# Edits to a minibinder against an Agathobacter teichoic acid biosynthesis protein

The target was a teichoic acid biosynthesis protein from Agathobacter.

Target sequence: MIKELHIGELQLNNNTVRESIQLVERAIADQGFVAMEEITMHTLFAAEEDEKVADGIQMLDHTVIADNAILQAVNQGSMQRKFEIEDHTFFYELMKRLERNGKRLFLLGESKEKIAERVQLILAKFPKIQIAGTGALEDCIGTDEALVNHINSLSPDAIICLLPSPSQEIFLLEHKEKISANFWYGMGEIDPSEGKPGLMKRLSKWRQRRALEKLIWAK

Starting binder sequence: GFSNLASMSFRQIYRVMKQVVEQAERRGEDAEEALKELIREYLRQRRRASDDDDDDDDQENKARRVLAFFRLMLLFLRERRGRRRGRRRRRRS

All structures and outcomes described here were computed predictions, and none was measured in an experiment.

Trial 1. The edit Y14F, in helix 1 of the binder, was inferior by the score to the starting design, which remained the baseline (the best design so far). Y14 lay against target F45, E48 and E49 and formed a hydrogen bond to E49. Phenylalanine touched the same residues but lacked the hydroxyl needed for that bond. Its loss probably outweighed the new contacts that appeared between binder L72 and target F45, and between binder L77 and target W217.

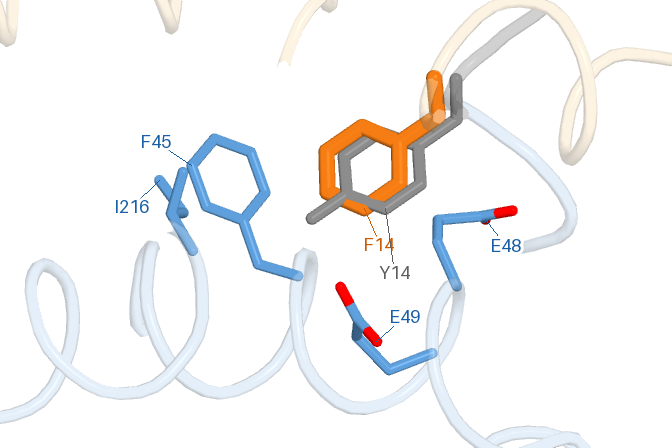
Y14F is shown with the old side chain in gray, the new one in orange and target F45, E48, E49 and I216 in blue. Only one of the repeated predictions is pictured each time, with dashes for its possible hydrogen bonds; the text follows the consensus of the predictions, so the two can differ.

Trial 2. R71Q, in binder helix 3, came out about level with the baseline and was not adopted. The arginine touched target A73 and donated a hydrogen bond to its backbone, whereas glutamine kept only the contact. This hydrogen bond therefore appeared to contribute little.

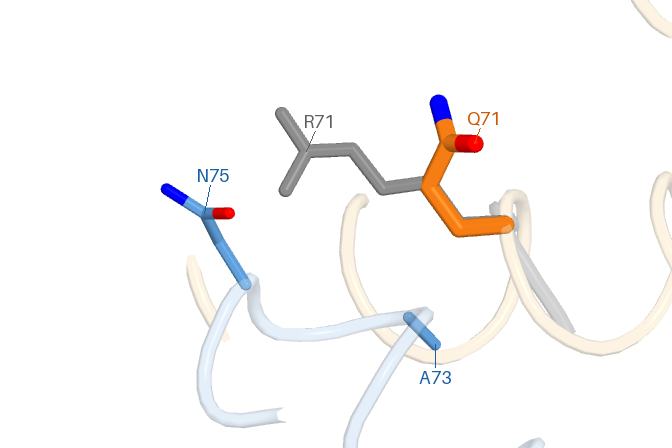
R71Q is shown beside target A73 and N75.

Trial 3. F76Y, also in helix 3, came out ahead in the prediction and became part of the baseline. The phenylalanine had rested against target L212 and E213. Tyrosine retained these neighbours, extended to target M41 and I216, and formed hydrogen bonds to target E213 and W217. A tyrosine hydroxyl can donate to a carboxylate and accept from an indole NH, so the gain plausibly came from satisfying polar groups while keeping a ring among the hydrophobic side chains.

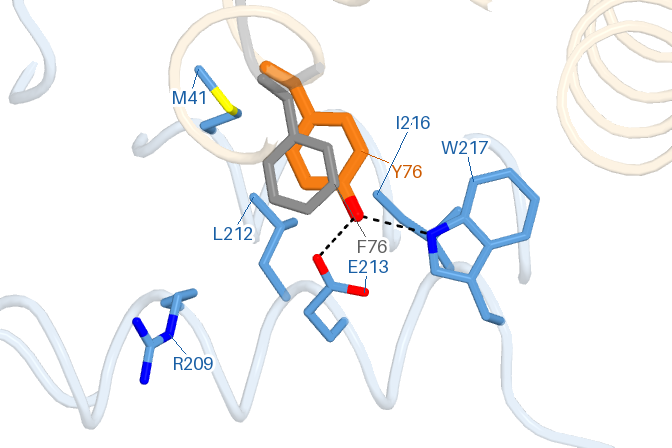
F76Y is shown among target M41, R209, L212, E213, I216 and W217.

Trial 4. Y14F, now made in the binder carrying Y76, fell far behind the baseline in the prediction and was discarded. The ring again stayed against target F45, E48 and E49 without the hydrogen bond to E49. This time helix 3 was affected as well: binder R65 lost its backbone-to-backbone hydrogen bond with target G8 and its bond to the backbone of target L10, and binder A68 parted from target I7. These additional losses may explain the larger penalty.

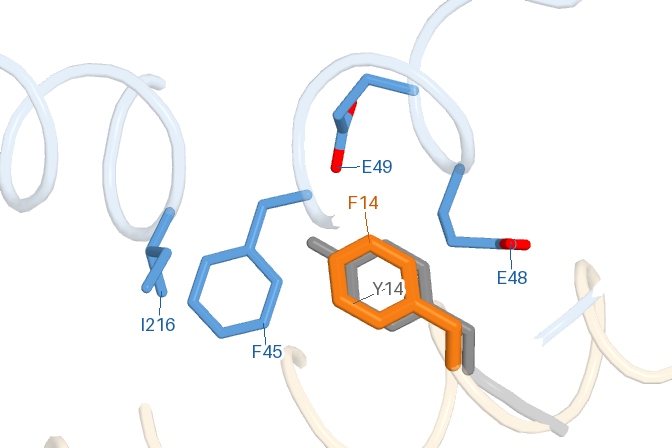
Y14F is shown with target F45, E48, E49 and I216.

Trial 5. The helix 3 edit L75I was superior to the baseline by the score and was carried forward. Leucine and isoleucine both contacted target A69, Q72 and A73, so the contacts did not account for the improvement. Isoleucine is similarly hydrophobic but branches closer to the backbone, and it may have fitted this small-residue surface of the target differently.

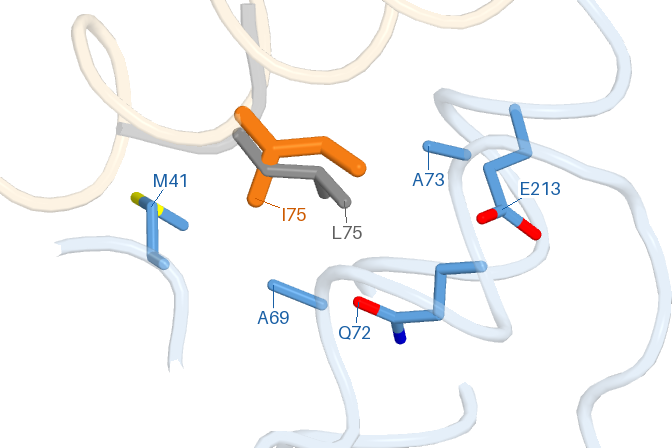
L75I is shown near target M41, A69, Q72, A73 and E213, with the old binder superimposed on the new pose.

Trial 6. Against the baseline containing I75 and Y76, Y14F was inferior by the score and was not kept. The hydrogen bond to target E49 disappeared while the ring contacts persisted. Binder R11 gained a salt bridge with target E51, and binder E22 and Y76 gained contact with target W217, but these additions apparently did not make up for the missing hydroxyl.

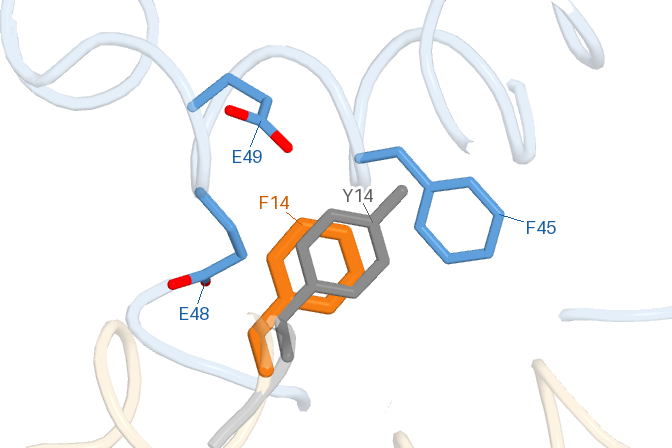
Y14F is shown beside target F45, E48 and E49, with the old binder overlaid on the new pose.

Trial 7. R71K left the score essentially unchanged, and the baseline kept its arginine. In this baseline, binder R71 touched target A73 without the earlier hydrogen bond. Lysine, another long and positively charged side chain, made the same contact, consistent with the two being interchangeable here.

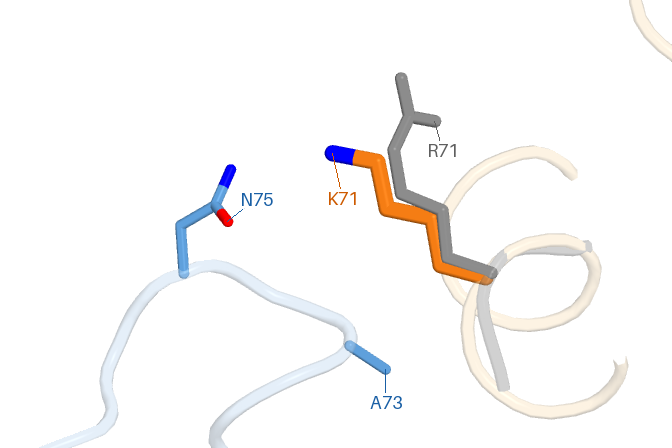
R71K is shown with target A73 and N75, with the old binder placed onto the new pose.

Trial 8. With F10I, in helix 1, the design came out ahead in the prediction and became the new baseline. Phenylalanine had contacted target G8, E9 and E48, whereas the smaller isoleucine touched only the loop residues G8 and E9. The adjacent binder residue, R11, gained contact with target E9 and a backbone hydrogen bond to it. Removing the bulky ring may have allowed this part of helix 1 to settle against the target loop, so that the benefit arose through a neighbour of the edited residue.

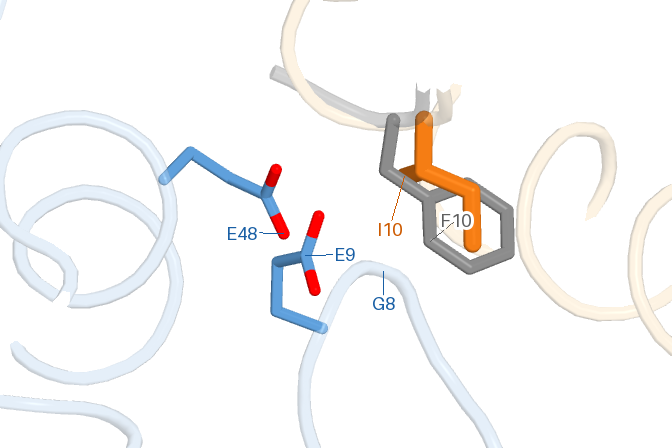
F10I is shown beside target G8, E9 and E48, with the old binder superimposed on the new pose.

Trial 9. F69Y, in helix 3, came out behind the baseline in the prediction and was dropped. Both rings lay among target I7, G8, L44, F45 and E48. Tyrosine added a hydrogen bond to the backbone of target L44, but binder R11 lost its backbone hydrogen bond to target E9. Accommodating a hydroxyl in this largely hydrophobic site may have cost more than the new bond returned, either by stripping water from the hydroxyl or by shifting the nearby interface.

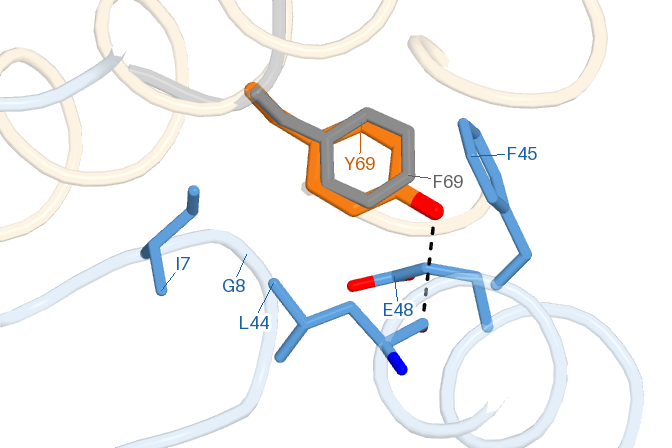
F69Y is shown among target I7, G8, L44, F45 and E48.

Trial 10. The edit R65F, in helix 3, was far inferior to the baseline by the score and was rejected. Arginine formed hydrogen bonds to target H6 and to the backbone of target G8 and L10. Phenylalanine still touched H6 and G8 and preserved the backbone-to-backbone bond with G8, but its side chain had no donors to replace those of the guanidinium group. Binder R11 also lost its contact and backbone hydrogen bond with target E9. The large penalty suggested that this polar network helped anchor the binder along the target's strands and loop.

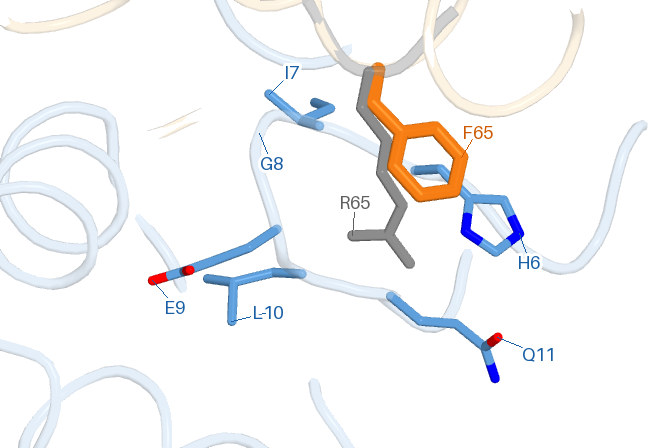
R65F is shown along target H6, I7, G8, E9, L10 and Q11.

Trial 11. R71I was about even with the baseline in the prediction and was not carried forward. Isoleucine contacted target A73 just as arginine had. Together with the glutamine and lysine variants, this indicated that binder position 71 required neither a positive charge nor a polar side chain.

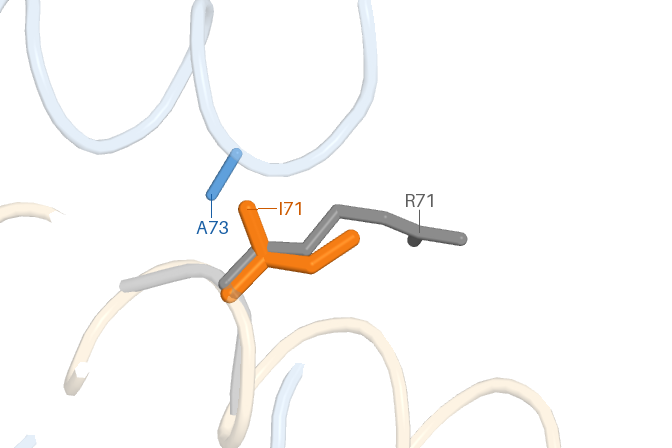
R71I is shown next to target A73.

Trial 12. I10P made no appreciable difference to the score, so isoleucine stayed in the baseline. Proline maintained the contacts with target G8 and E9, and binder R65 gained a hydrogen bond to the backbone of target E9. Although proline often disrupts helices, it was tolerated here, in keeping with the idea that a compact, nonpolar residue suited this position.

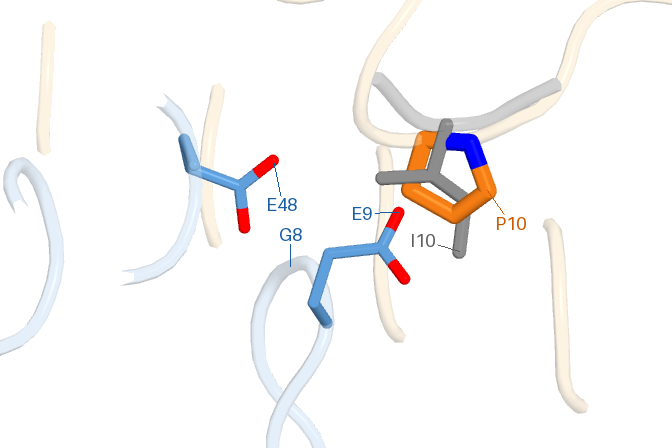
I10P is shown with target G8, E9 and E48.

Trial 13. R87A, toward the end of helix 3, came out neither ahead of nor behind the baseline and was not retained. Neither arginine nor alanine made a persistent contact with the target, which probably explained the indifference. The hydrogen bond from binder R65 to the backbone of target E9 appeared here too, again without evident benefit.

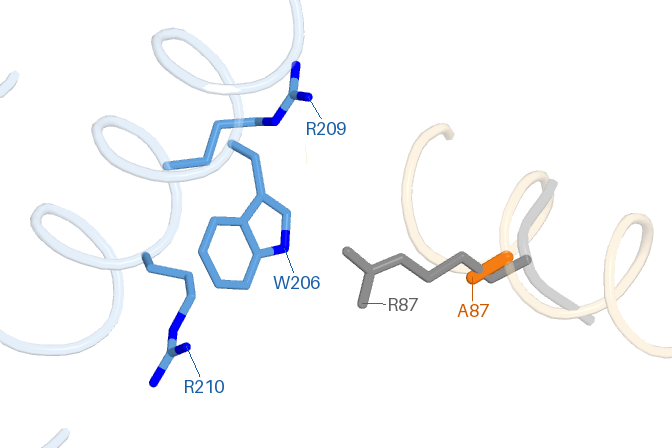
R87A is shown with target W206, R209 and R210.

Trial 14. By the score, F69L was comparable to the baseline, which kept its phenylalanine. Leucine still reached target G8 and E48 but no longer touched target I7, L44 or F45, while binder R65 gained the bond to the backbone of target E9. The contacts did not readily explain why the lost hydrophobic packing cost so little. Binder position 69 appeared to tolerate a smaller nonpolar side chain better than an added hydroxyl.

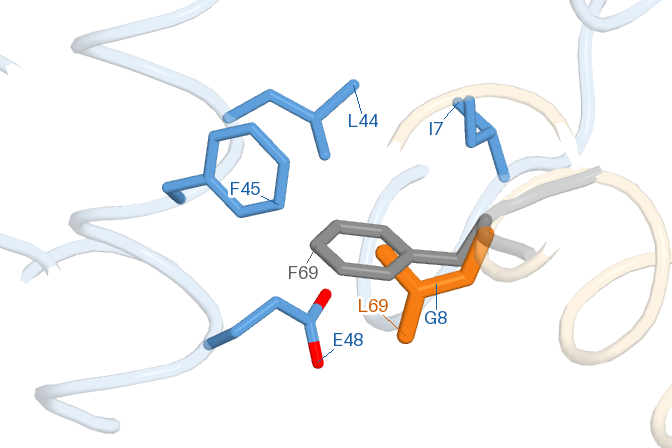
F69L is shown among target I7, G8, L44, F45 and E48.

Trial 15. A68R, in helix 3, roughly tied with the baseline in the prediction and was set aside. Alanine touched only target I7. Arginine kept that contact, reached target V74 and formed a hydrogen bond to the backbone of target H6. The cost of ordering and desolvating a long, charged side chain may have cancelled these gains.

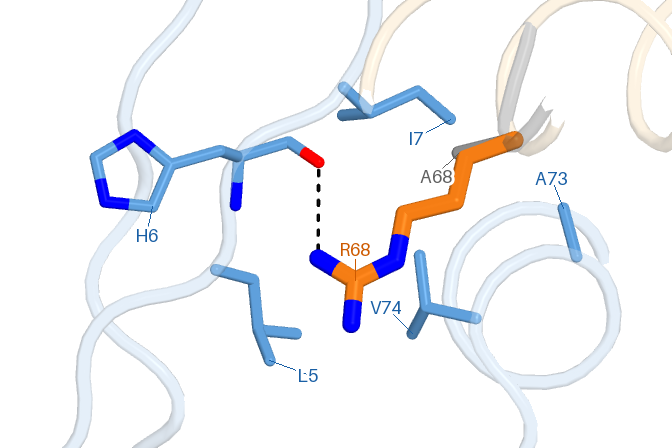
A68R is shown beside target L5, H6, I7, A73 and V74.

Trial 16. Y14L was inferior by the score, and the baseline stood. Leucine kept contact with target E48 but lost target F45 and E49, including the hydrogen bond to E49. Elsewhere, binder K18 lost its hydrogen bond to the backbone of target I216 and its contact with target W217, and binder F69 no longer touched target G8. The shorter aliphatic side chain apparently could supply neither the reach nor the polar tip of tyrosine.

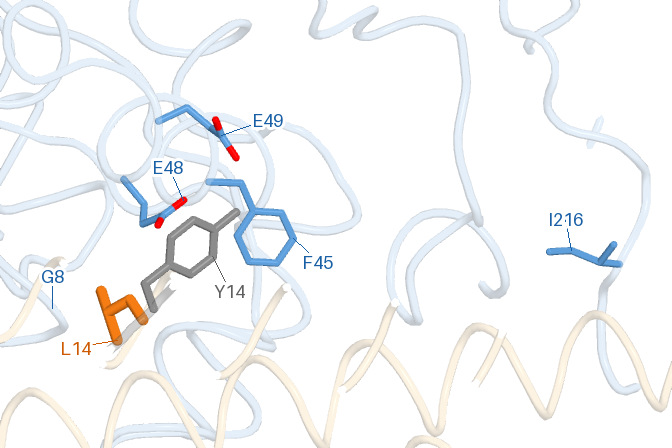
Y14L is shown with target G8, F45, E48, E49 and I216.

Trial 17. Y14F, applied to the baseline that now included I10, came out behind in the prediction and was not adopted. Phenylalanine preserved the contacts with target F45, E48 and E49, and the only interaction lost was the hydrogen bond to E49. With no contacts changing elsewhere, this gave the clearest indication that the hydroxyl of binder Y14 itself mattered.

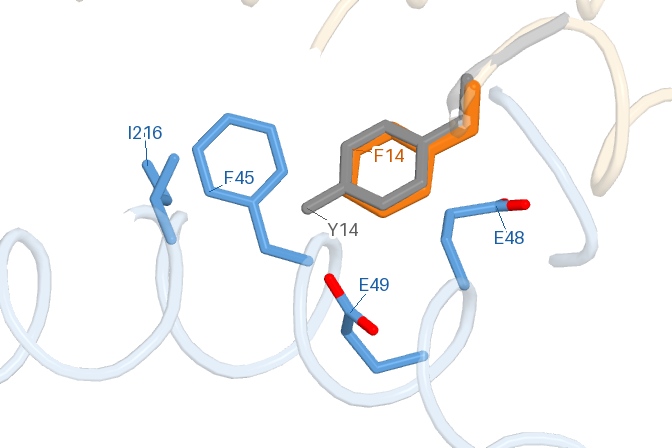
Y14F is shown beside target F45, E48, E49 and I216.

The best design overall combined F76Y, L75I and F10I. It was far superior to the starting design by the score, and its interface was predicted with confidence.

Final binder sequence: GFSNLASMSIRQIYRVMKQVVEQAERRGEDAEEALKELIREYLRQRRRASDDDDDDDDQENKARRVLAFFRLMLIYLRERRGRRRGRRRRRRS

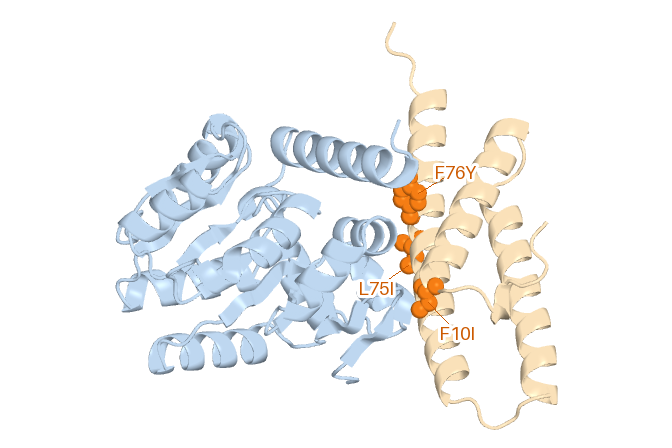
The whole final complex is shown with the target in pale blue, the binder in pale orange and the side chains that differ from the start as orange spheres.

The predictions favored a binder whose helices 1 and 3 combined hydrophobic packing with well-placed hydrogen bonds. The best-supported preferences were for binder R65, bonding to target H6 and the backbone of G8 and L10; binder Y14, lying against target F45 and bonding to E49; and binder Y76, bonding to target E213 and W217. At both tyrosine positions, the hydroxyl-bearing ring was favored over phenylalanine. Binder position 10 suited a compact residue, isoleucine or proline, against target G8 and E9, and position 75 favored isoleucine over leucine beside target Q72 and A73. Binder position 69 accepted either phenylalanine or leucine.

The modelled interface also included binder L72 and M73 against the hydrophobic surface around target F45, and salt bridges from binder R11, K18 and R80 to target E9, E49 and E213, respectively, although no edit tested these positions. Binder positions 68, 71 and 87 were indifferent to the edits tried, and an added hydrogen bond did not by itself ensure better predicted binding. The changes to avoid in the binder, according to the predictions, were removing the hydroxyl at position 14, adding one to the ring at position 69, returning to a bulky phenylalanine at position 10, and exchanging the hydrogen-bonding side chain of R65 for a nonpolar ring.